The starting design is a 63-residue minibinder that lays two helices against its target, a secretion system C-terminal sorting domain-containing protein from the Chryseobacterium group.

Target sequence: MKKLYSFFATVMVASGIFAQTVFNATFSDVSGTGGNDGGWSGGVANGTFTDGSSSYTTGGAWTLLKVYKGDGCLKVGTSSLKGSVTTPAITLTGNATLTFRAGAWNGANETTTLNVSATGATLSQANVTLVKGAFSTYTVDITGATGNVVLKFEAAAAGNNRFFIDDIKVTTGSLAVSDIKNAKAGSFVKNTFVKSDEITFGADVKDVKVYNMFGQVVKSASVKENGSVSVAELAKGNYIVTGTVNNEPVSQKILKD

Starting design: SEEEERLARIQKEAEELEIFALRVMKRILSDAAGKSAESRKTAQRFARALQIEIQKQIEALGQ

Folding the sequences together gives this model.
Amino acid sequence: MKKLYSFFATVMVASGIFAQTVFNATFSDVSGTGGNDGGWSGGVANGTFTDGSSSYTTGGAWTLLKVYKGDGCLKVGTSSLKGSVTTPAITLTGNATLTFRAGAWNGANETTTLNVSATGATLSQANVTLVKGAFSTYTVDITGATGNVVLKFEAAAAGNNRFFIDDIKVTTGSLAVSDIKNAKAGSFVKNTFVKSDEITFGADVKDVKVYNMFGQVVKSASVKENGSVSVAELAKGNYIVTGTVNNEPVSQKILKD
Amino acid sequence: SEEEERLARIQKEAEELEIFALRVMKRILSDAAGKSAESRKTAQRFARALQIEIQKQIEALGQ
């Protein structure tokens, strides 16, 4: 059987429903030790980048101060000097989401505040708190971008505030940015062919909504497992049912006969 | 041919499902407009879950 053509992905991208990556620095071309290989203190990240704007150009002109080569990531700062990473200009207007992975050097006296700043936009927070010896993923909202955005990641303290950073990513349209689990398993709607004038549910469902073909909400309810929602007054045809099961959004098409 | 007519009906049904899903997604997103960032993110998760569900049903039409 031939595959059906689908324009769904194209229309959703054009309408801004799908996330679009506008900047993605993976540092996969950085060959060193520390961070991703599990090295978080002494004896790692010994290779240097020259301070300034010429030593790392993947994705554009970076400005690096006291930056060292990690294992596919950057190590920033020394025991006595703060370091910083300044991105190339990122073409961006409006709103976006910044994500990055970062972790602190695992030293006994290490402080863990990482400052994040921007030119050309507003950030939802000015810093993050790192975990010593482990990467965490951080998310910062970008608003009011005016065309060119430059991001800077800098230790808050002048020494013993070393960090590793990786996977600096900026996305718009945010639908694909979250690690959305696909429609969760378990019966949501038990009877997707509705002959009995009731939709029956296989779980506790909060905020049930039933949408007609025009996108209008025609029913709202919350139900318990094996509970139902009457649809006797609805015309025959297709409907979309949404609800929350165990904090997961679920959607299902039904056919009312 | 009969096969060409069958494939055309299946394609039309797939397109109608896609338009339906887009209308509902737009409603979900517009209902969250002007609300908290958490509400807007929740709306986007609903839209994604719906897109995944409808894509599965479109694929089933081609079975």
């Amino acid at each position: 059987m031939k595959k059906l053509y689908s324009f769904f992905a194209t229309v959703m991208v054009a309408s801004g429903i799908f996330a679009q990556t506008v900047f993605n620095a993976t540092f996969s071309d950085v060959s060193g030790t520390g961070g991703n290989d599990g090295g978080w203190s002494g004896g790692v990240a010994n290779g240097t980048f020259t301070d300034g704007s010429s030593s790392y150009t993947t994705g554009g002109a970076w400005t690096l101060l006291k930056v060292y080569k990690g294992d596919g990531c950057l190590k920033v700062g020394t025991s006595s000097l703060k370091g910083s990473v300044t991105t190339p200009a990122i073409t961006l207007t409006g709103n976006a989401t910044l994500t990055f992975r970062a972790g602190a050097w695992n030293g006994a006296n290490e402080t863990t505040t990482l400052n994040v700043s921007a030119t050309g936009a507003t950030l939802s927070q000015a810093n993050v708190t790192l975990v010593k010896g482990a990467f965490s993923t951080y998310t910062v909202d970008i608003t009011g971008a005016t065309g060119n955005v430059v991001l800077k990641f800098e230790a808050a303290a002048a020494g013993n505030n070393r960090f590793f950073i990786d996977d600096i990513k900026v996305t718009t349209g945010s639908l694909a940015v979250s690690d959305i689990k696909n429609a969760k398993a378990g019966s949501f709607v038990k009877n997707t062919f509705v002959k009995s004038d009731e939709i029956t549910f296989g779980a506790d469902v909060k905020d049930v909504k039933v949408y007609n073909m025009f996108g209008q909400v025609v029913k709202s309810a919350s139900v318990k497992e094996n509970g139902s929602v009457s649809v006797a007054e609805l015309a025959k045809g297709n409907y979309i049912v949404t609800g929350t099961v165990n904090n997961e959004p679920v959607s299902q098409k039904i056919l009312k006969d | 041919s009969e096969e060409e007519e069958r494939l055309a009906r299946i394609q039309k049904e797939a397109e109608e499902l896609e338009i339906f899903a887009l209308r509902v997604m737009k409603r979900i997103l517009s209902d969250a407009a002007g609300k908290s960032a958490e509400s807007r993110k929740t709306a986007q998760r609903f839209a994604r879950a719906l897109q995944i569900e409808i894509q599965k049903q479109i694929e089933a039409l081609g079975q």

All structures and outcomes here are computed, so better and worse describe predicted interfaces and not measured affinities.

On helix 1, binder F20, R23, V24, R27 and I28 cover a patch around target Y211, M213 and I240. On helix 2, binder F46, L50, E53 and Q57 follow the target strands bearing I240 to G243 and P249 to K253. Both helices also meet the target's N-terminal segment around F8. Each candidate is compared with the working design, the best variant up to that point.

## Candidate 1: A49→G

In helix 2, A49→G leaves the ranking essentially unchanged. The alanine only grazes target P249 and S251, and glycine is similarly marginal beside target I180 and S251, so the methyl group seems to contribute little. The starting design remains the working design.

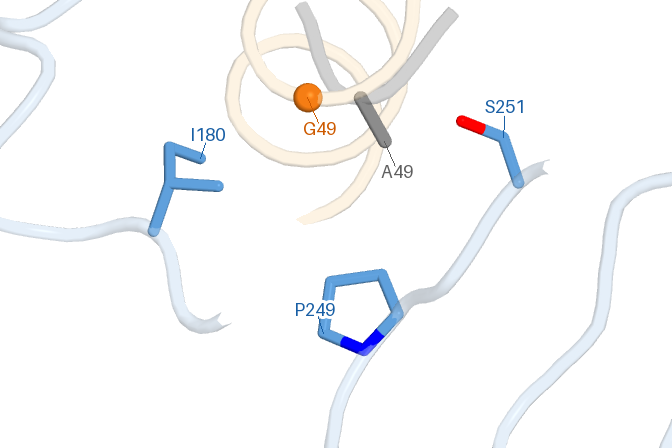
A49→G near target I180, P249 and S251, with the old side chain gray, the new one orange and target residues blue. In every panel, a dashed line is a polar contact in that particular model; the text follows the consensus of the predictions, so the two can differ.

## Candidate 2: R27→Y

The helix 1 substitution R27→Y is computed to be unfavorable. Tyrosine keeps arginine's contact with target Y211 and adds target V217, but the binder shifts, and its Q11 and E15 lose target Y5 and F7. Those losses may outweigh what the ring adds. R27 stays.

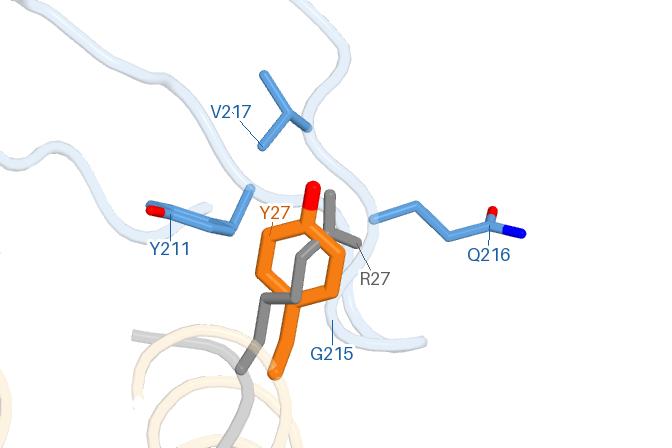
R27→Y beside target Y211, G215, Q216 and V217.

## Candidate 3: F20→N

With F20→N in helix 1, the modelled interface deteriorates sharply. Phenylalanine nestles among target N212, M213, N238, Y239 and I240. The variant cannot be placed reliably, but a small polar amide is probably a poor replacement for that broad nonpolar ring. F20 is retained.

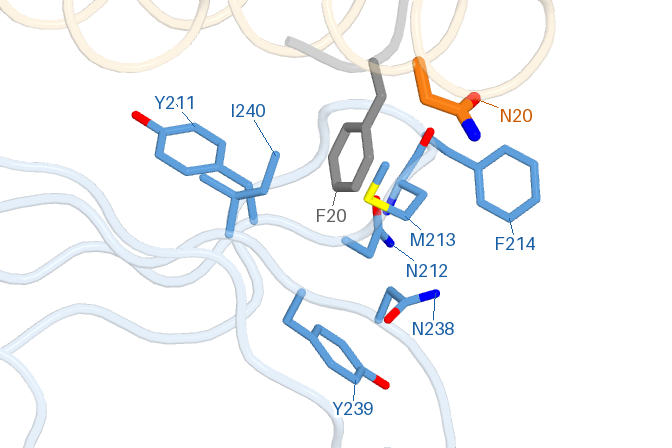
F20→N among target Y211 to F214 and N238 to I240.

## Candidate 4: E15→F

E15→F, also in helix 1, is computed to be neutral. Glutamate and phenylalanine both rest against target F7. Pairing aromatic rings can be useful, but here it brings no new partner, and the substitution is not carried forward.

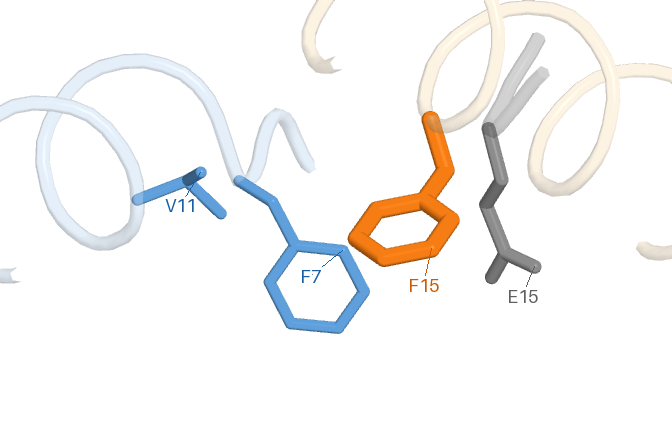
E15→F beside target F7 and V11.

## Candidate 5: F20→Q

F20→Q ranks worse and is set aside. Glutamine is longer than asparagine, yet it too leaves the binder's placement uncertain. Both results suggest that the site between target M213 and I240 prefers a large hydrophobic group to an amide.

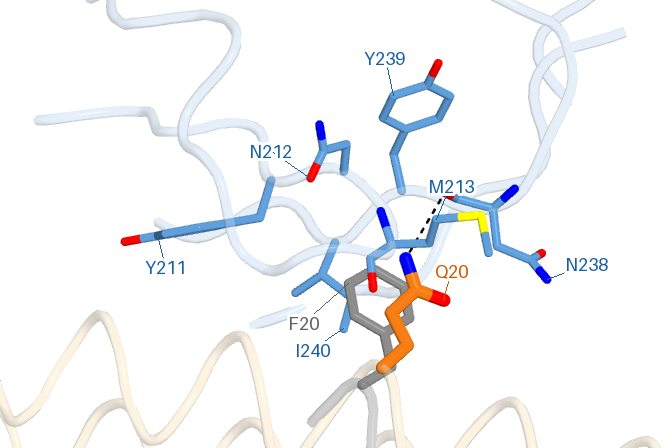
F20→Q among target Y211 to M213 and N238 to I240.

## Candidate 6: I52→N

In helix 2, I52→N is predicted to diminish binding. Isoleucine lies against target N182, and although two asparagines could form a hydrogen bond, there is no dependable model to show one. Lost packing or asparagine's weak preference for helices could be responsible. I52 stays.

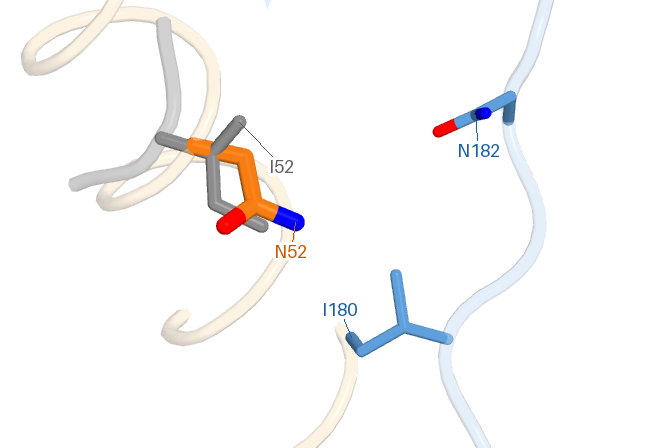
I52→N near target I180 and N182.

## Candidate 7: L50→F

L50→F, in helix 2, brings a large predicted loss. Leucine sits against target I240 and S251, where a bigger, rigid ring may not fit. Crowding is only an inference, since the variant's position is unresolved. The working design is unchanged.

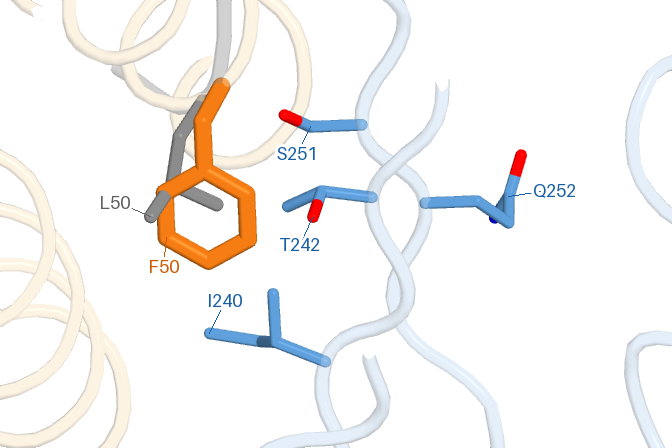
L50→F laid onto the earlier design's pose, with target I240, T242, S251 and Q252.

## Candidate 8: E18→S

With E18→S in helix 1, the modelled interface improves. Glutamate hydrogen-bonds to target S6 and lies against target F7 and F8, while serine keeps only the aromatic neighbors. Elsewhere, binder L22 gains target S15 and binder Q55 gains target F8, though binder Q11 loses its bond to target Y5. Removing a charge from beside nonpolar rings may be worth more than the lost hydrogen bonds. S18 enters the working design.

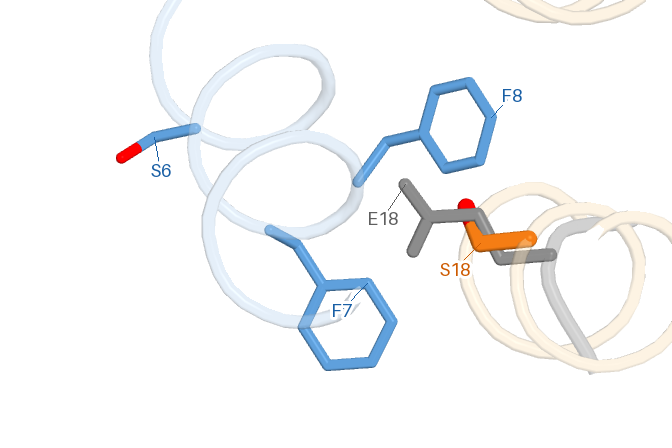
E18→S beside target S6, F7 and F8.

## Candidate 9: E59→L

Near the end of helix 2, E59→L ranks worse. Glutamate contacts target Y5, whereas leucine meets target M12 in a shifted pose. That pairing is chemically reasonable, but binder E15, A21 and L22 lose target F7, F8 and S15, respectively, which may cost more. The working design keeps E59.

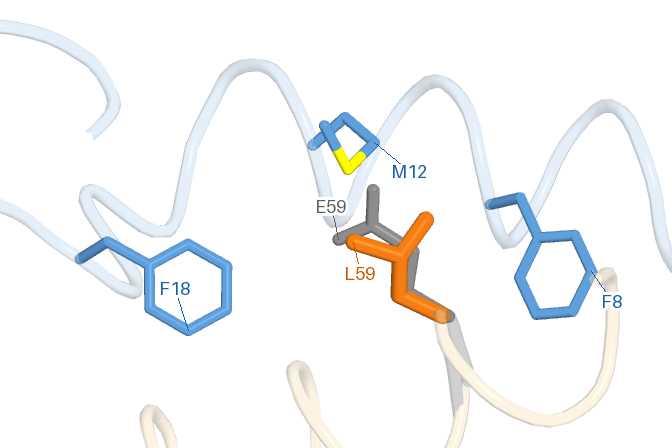
E59→L with the old binder laid onto the new pose, near target F8, M12 and F18.

## Candidate 10: I54→W

I54→W, in helix 2, gives a predicted loss and is dropped. Isoleucine bridges target F8 and K253, while tryptophan retains only F8. Binder E53 gains a hydrogen bond to the backbone of target K253, but the backbone of binder F46 loses one to target S251. The bulky indole may disturb how the helix lies along this strand.

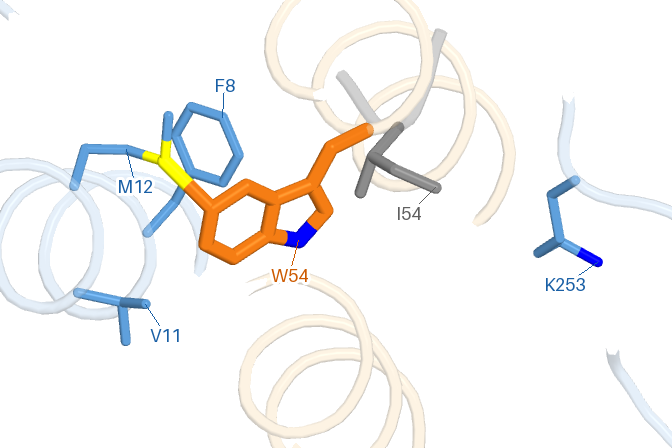
I54→W near target F8, V11, M12 and K253.

## Candidate 11: L50→V

L50→V is predicted to boost binding greatly. Valine keeps leucine's contact with target I240 and gives up target S251. Binder I54 now also reaches target I240, and binder E53 bonds to the backbone of target K253, although the backbone bond from binder F46 to target S251 is lost.

Read alongside the phenylalanine result, this suggests a tight space where a smaller hydrophobic side chain lets the helix settle. The exchange of hydrogen bonds is unlikely to be the whole explanation, because it also occurs with I54→W. V50 joins S18 in the working design.

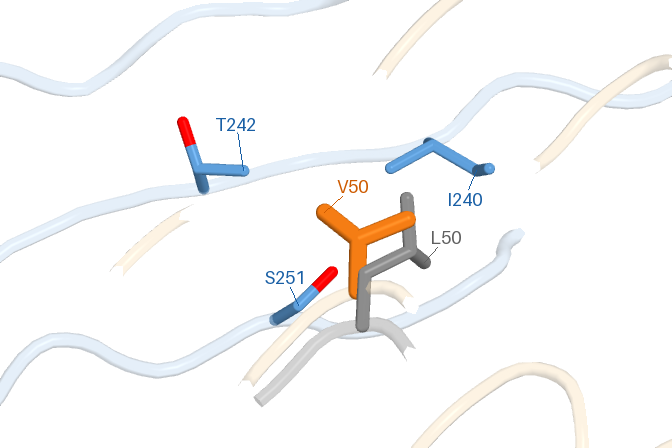
L50→V beside target I240, T242 and S251.

## Candidate 12: K56→R

K56→R, in helix 2, makes no appreciable difference to the ranking. Lysine has no consistent partner, and arginine merely brushes target A185 and Q252. Exchanging positive side chains at the rim appears to matter little, and K56 stays.

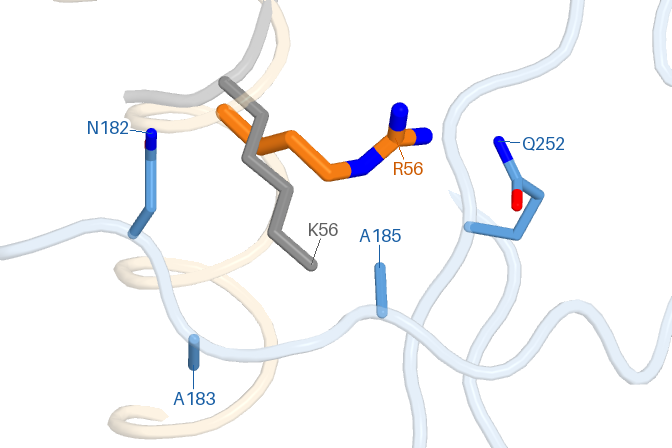
K56→R near target N182, A183, A185 and Q252.

## Candidate 13: E59→L

Made in the design that now carries V50, E59→L is computed to be favorable. The pose shifts, and position 59 trades target Y5 for L175, a suitable nonpolar partner for leucine. Binder I10 and L22 gain target F7 and I17, and binder S18 hydrogen-bonds to target S15, while some earlier contacts with target F7 and F8 disappear.

The same substitution ranks worse alongside L50, so its effect depends on the rest of the binder, perhaps through how helix 2 is seated. L59 is carried forward.

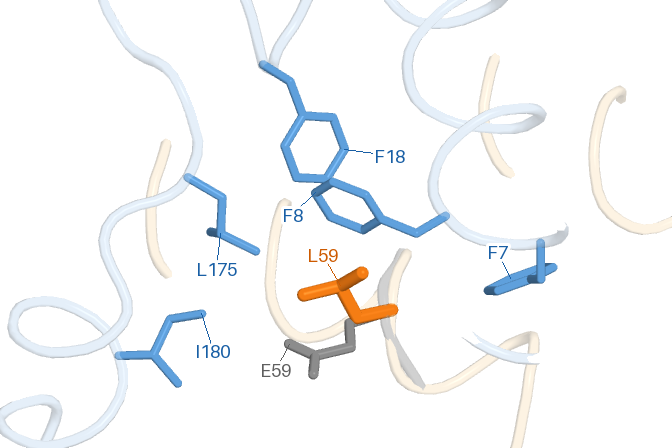
E59→L with the old binder laid onto the new pose, near target F7, F8, F18, L175 and I180.

## Candidate 14: Q57→R

The helix 2 substitution Q57→R ranks far worse. Glutamine lies against target K253, so arginine would bring extra bulk and a positive charge next to a lysine. Repulsion or crowding is plausible, though the variant yields no trustworthy arrangement to inspect. Q57 is retained.

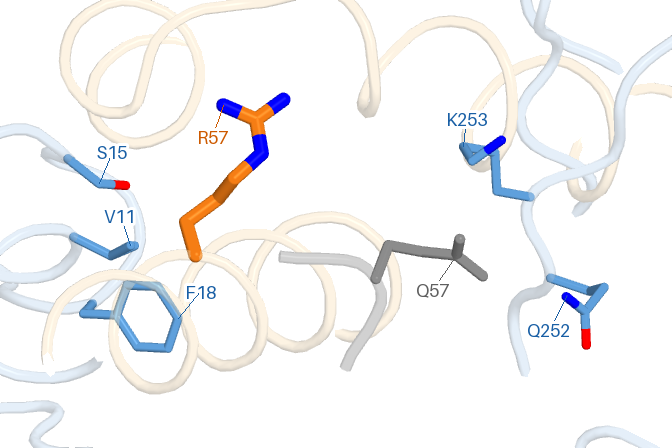
Q57→R laid onto the earlier design's pose, with target V11, S15, F18, Q252 and K253.

## Candidate 15: M25→D

With M25→D in helix 1, the ranking holds about level. Methionine only skims target I17, and aspartate finds no lasting partner. Binder S18 loses its bond to target S15, and binder L22 and Q51 lose interactions with target I17, suggesting that these contacts carry little weight. The working design keeps M25.

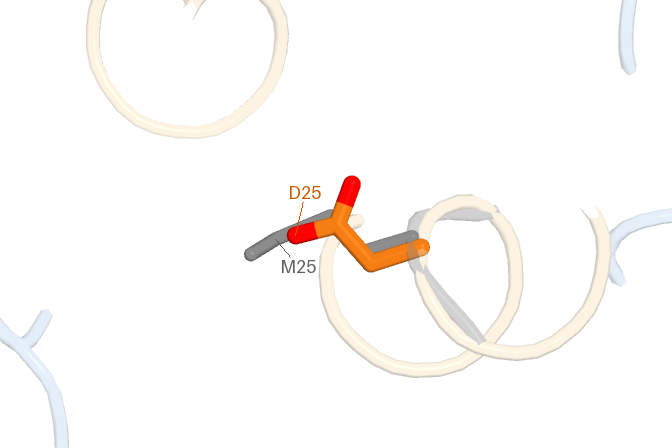
M25→D with the old binder laid onto the new pose and no target residue close enough to draw.

## Candidate 16: F46→M

F46→M, in helix 2, brings a predicted gain. Both side chains cover target T242, G243 and P249, so the immediate partners do not explain the difference. Flexible methionine may allow a better overall fit: the pose shifts, and binder S18, L22 and L29 meet target Q20, V22 and G147, while contacts with target F7, S15 and I17 are lost. M46 enters the working design.

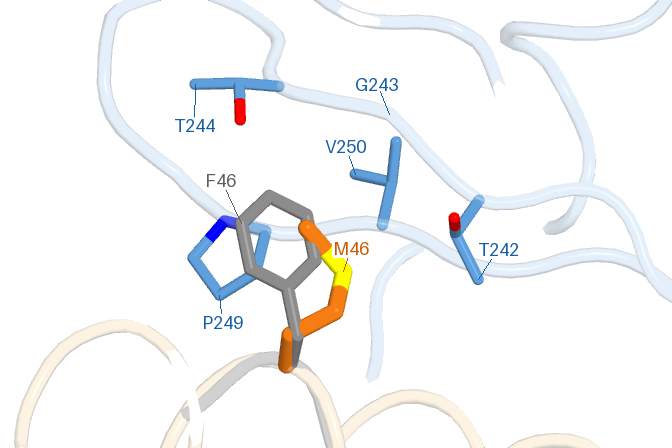
F46→M with the old binder laid onto the new pose, beside target T242 to T244, P249 and V250.

## Candidate 17: R23→S

After R23→S in helix 1, the modelled interface deteriorates. Arginine hydrogen-bonds to the backbone of target M213 and lies along target F214. Serine, probably too short for either role, makes only glancing contact with that loop. The binder moves toward target F7, T10 and A14 and loses contacts with target Q20, V22 and G147. R23 stays.

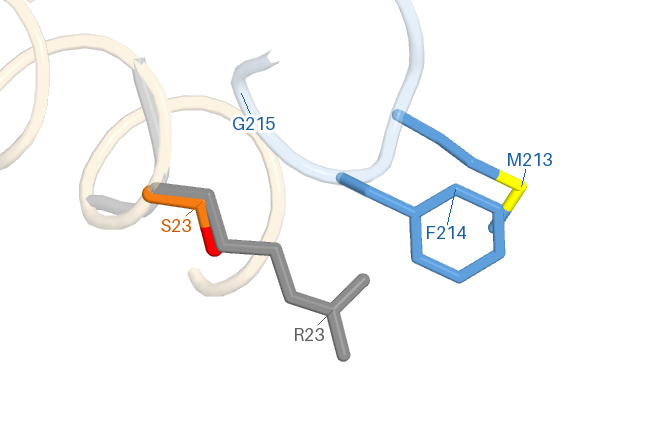
R23→S with the old binder laid onto the new pose, beside target M213, F214 and G215.

## The resulting design

The best design overall is candidate 16, which combines E18→S, F46→M, L50→V and E59→L. It ranks far better than the start, and its interface is predicted with confidence.

Final sequence: SEEEERLARIQKEAEELSIFALRVMKRILSDAAGKSAESRKTAQRMARAVQIEIQKQILALGQ

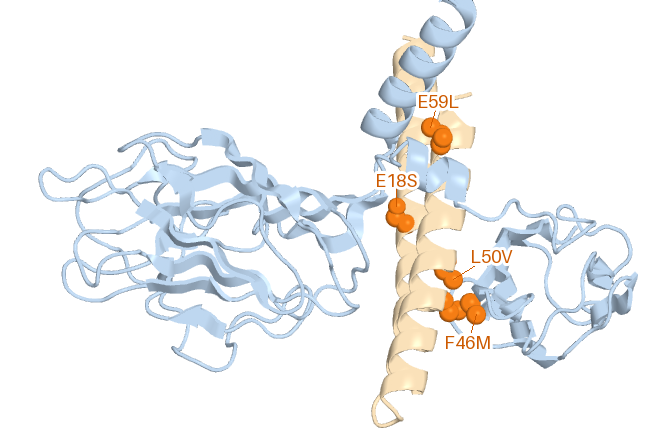
The whole final complex, with the target pale blue, the binder pale orange and side chains that differ from the start as orange spheres.

## What this target wants from a binder

On helix 1, the predictions favor a large hydrophobic ring at position 20, between target M213 and I240, and a long hydrogen-bond donor at 23 that reaches the backbone of target M213. Binder V24, R27 and I28 complete this patch around target Y211, with arginine preferred to tyrosine at 27.

On helix 2, they favor hydrophobic side chains of modest bulk against the target's strands: methionine at 46, isoleucine at 54 and especially valine at 50. Binder E53 supplies hydrogen bonds to target Q252 and K253, and neutral glutamine suits position 57 beside that lysine.

Serine is favored over glutamate at binder position 18, as is leucine at 59 once V50 is present. Their partners change with the pose, ending as target Q20 and S15, so those particular contacts are less dependable guides. The predictions argue against polar amides at binder position 20, a short side chain at 23, asparagine at 52, large aromatic rings at 50 or 54, and arginine at 57.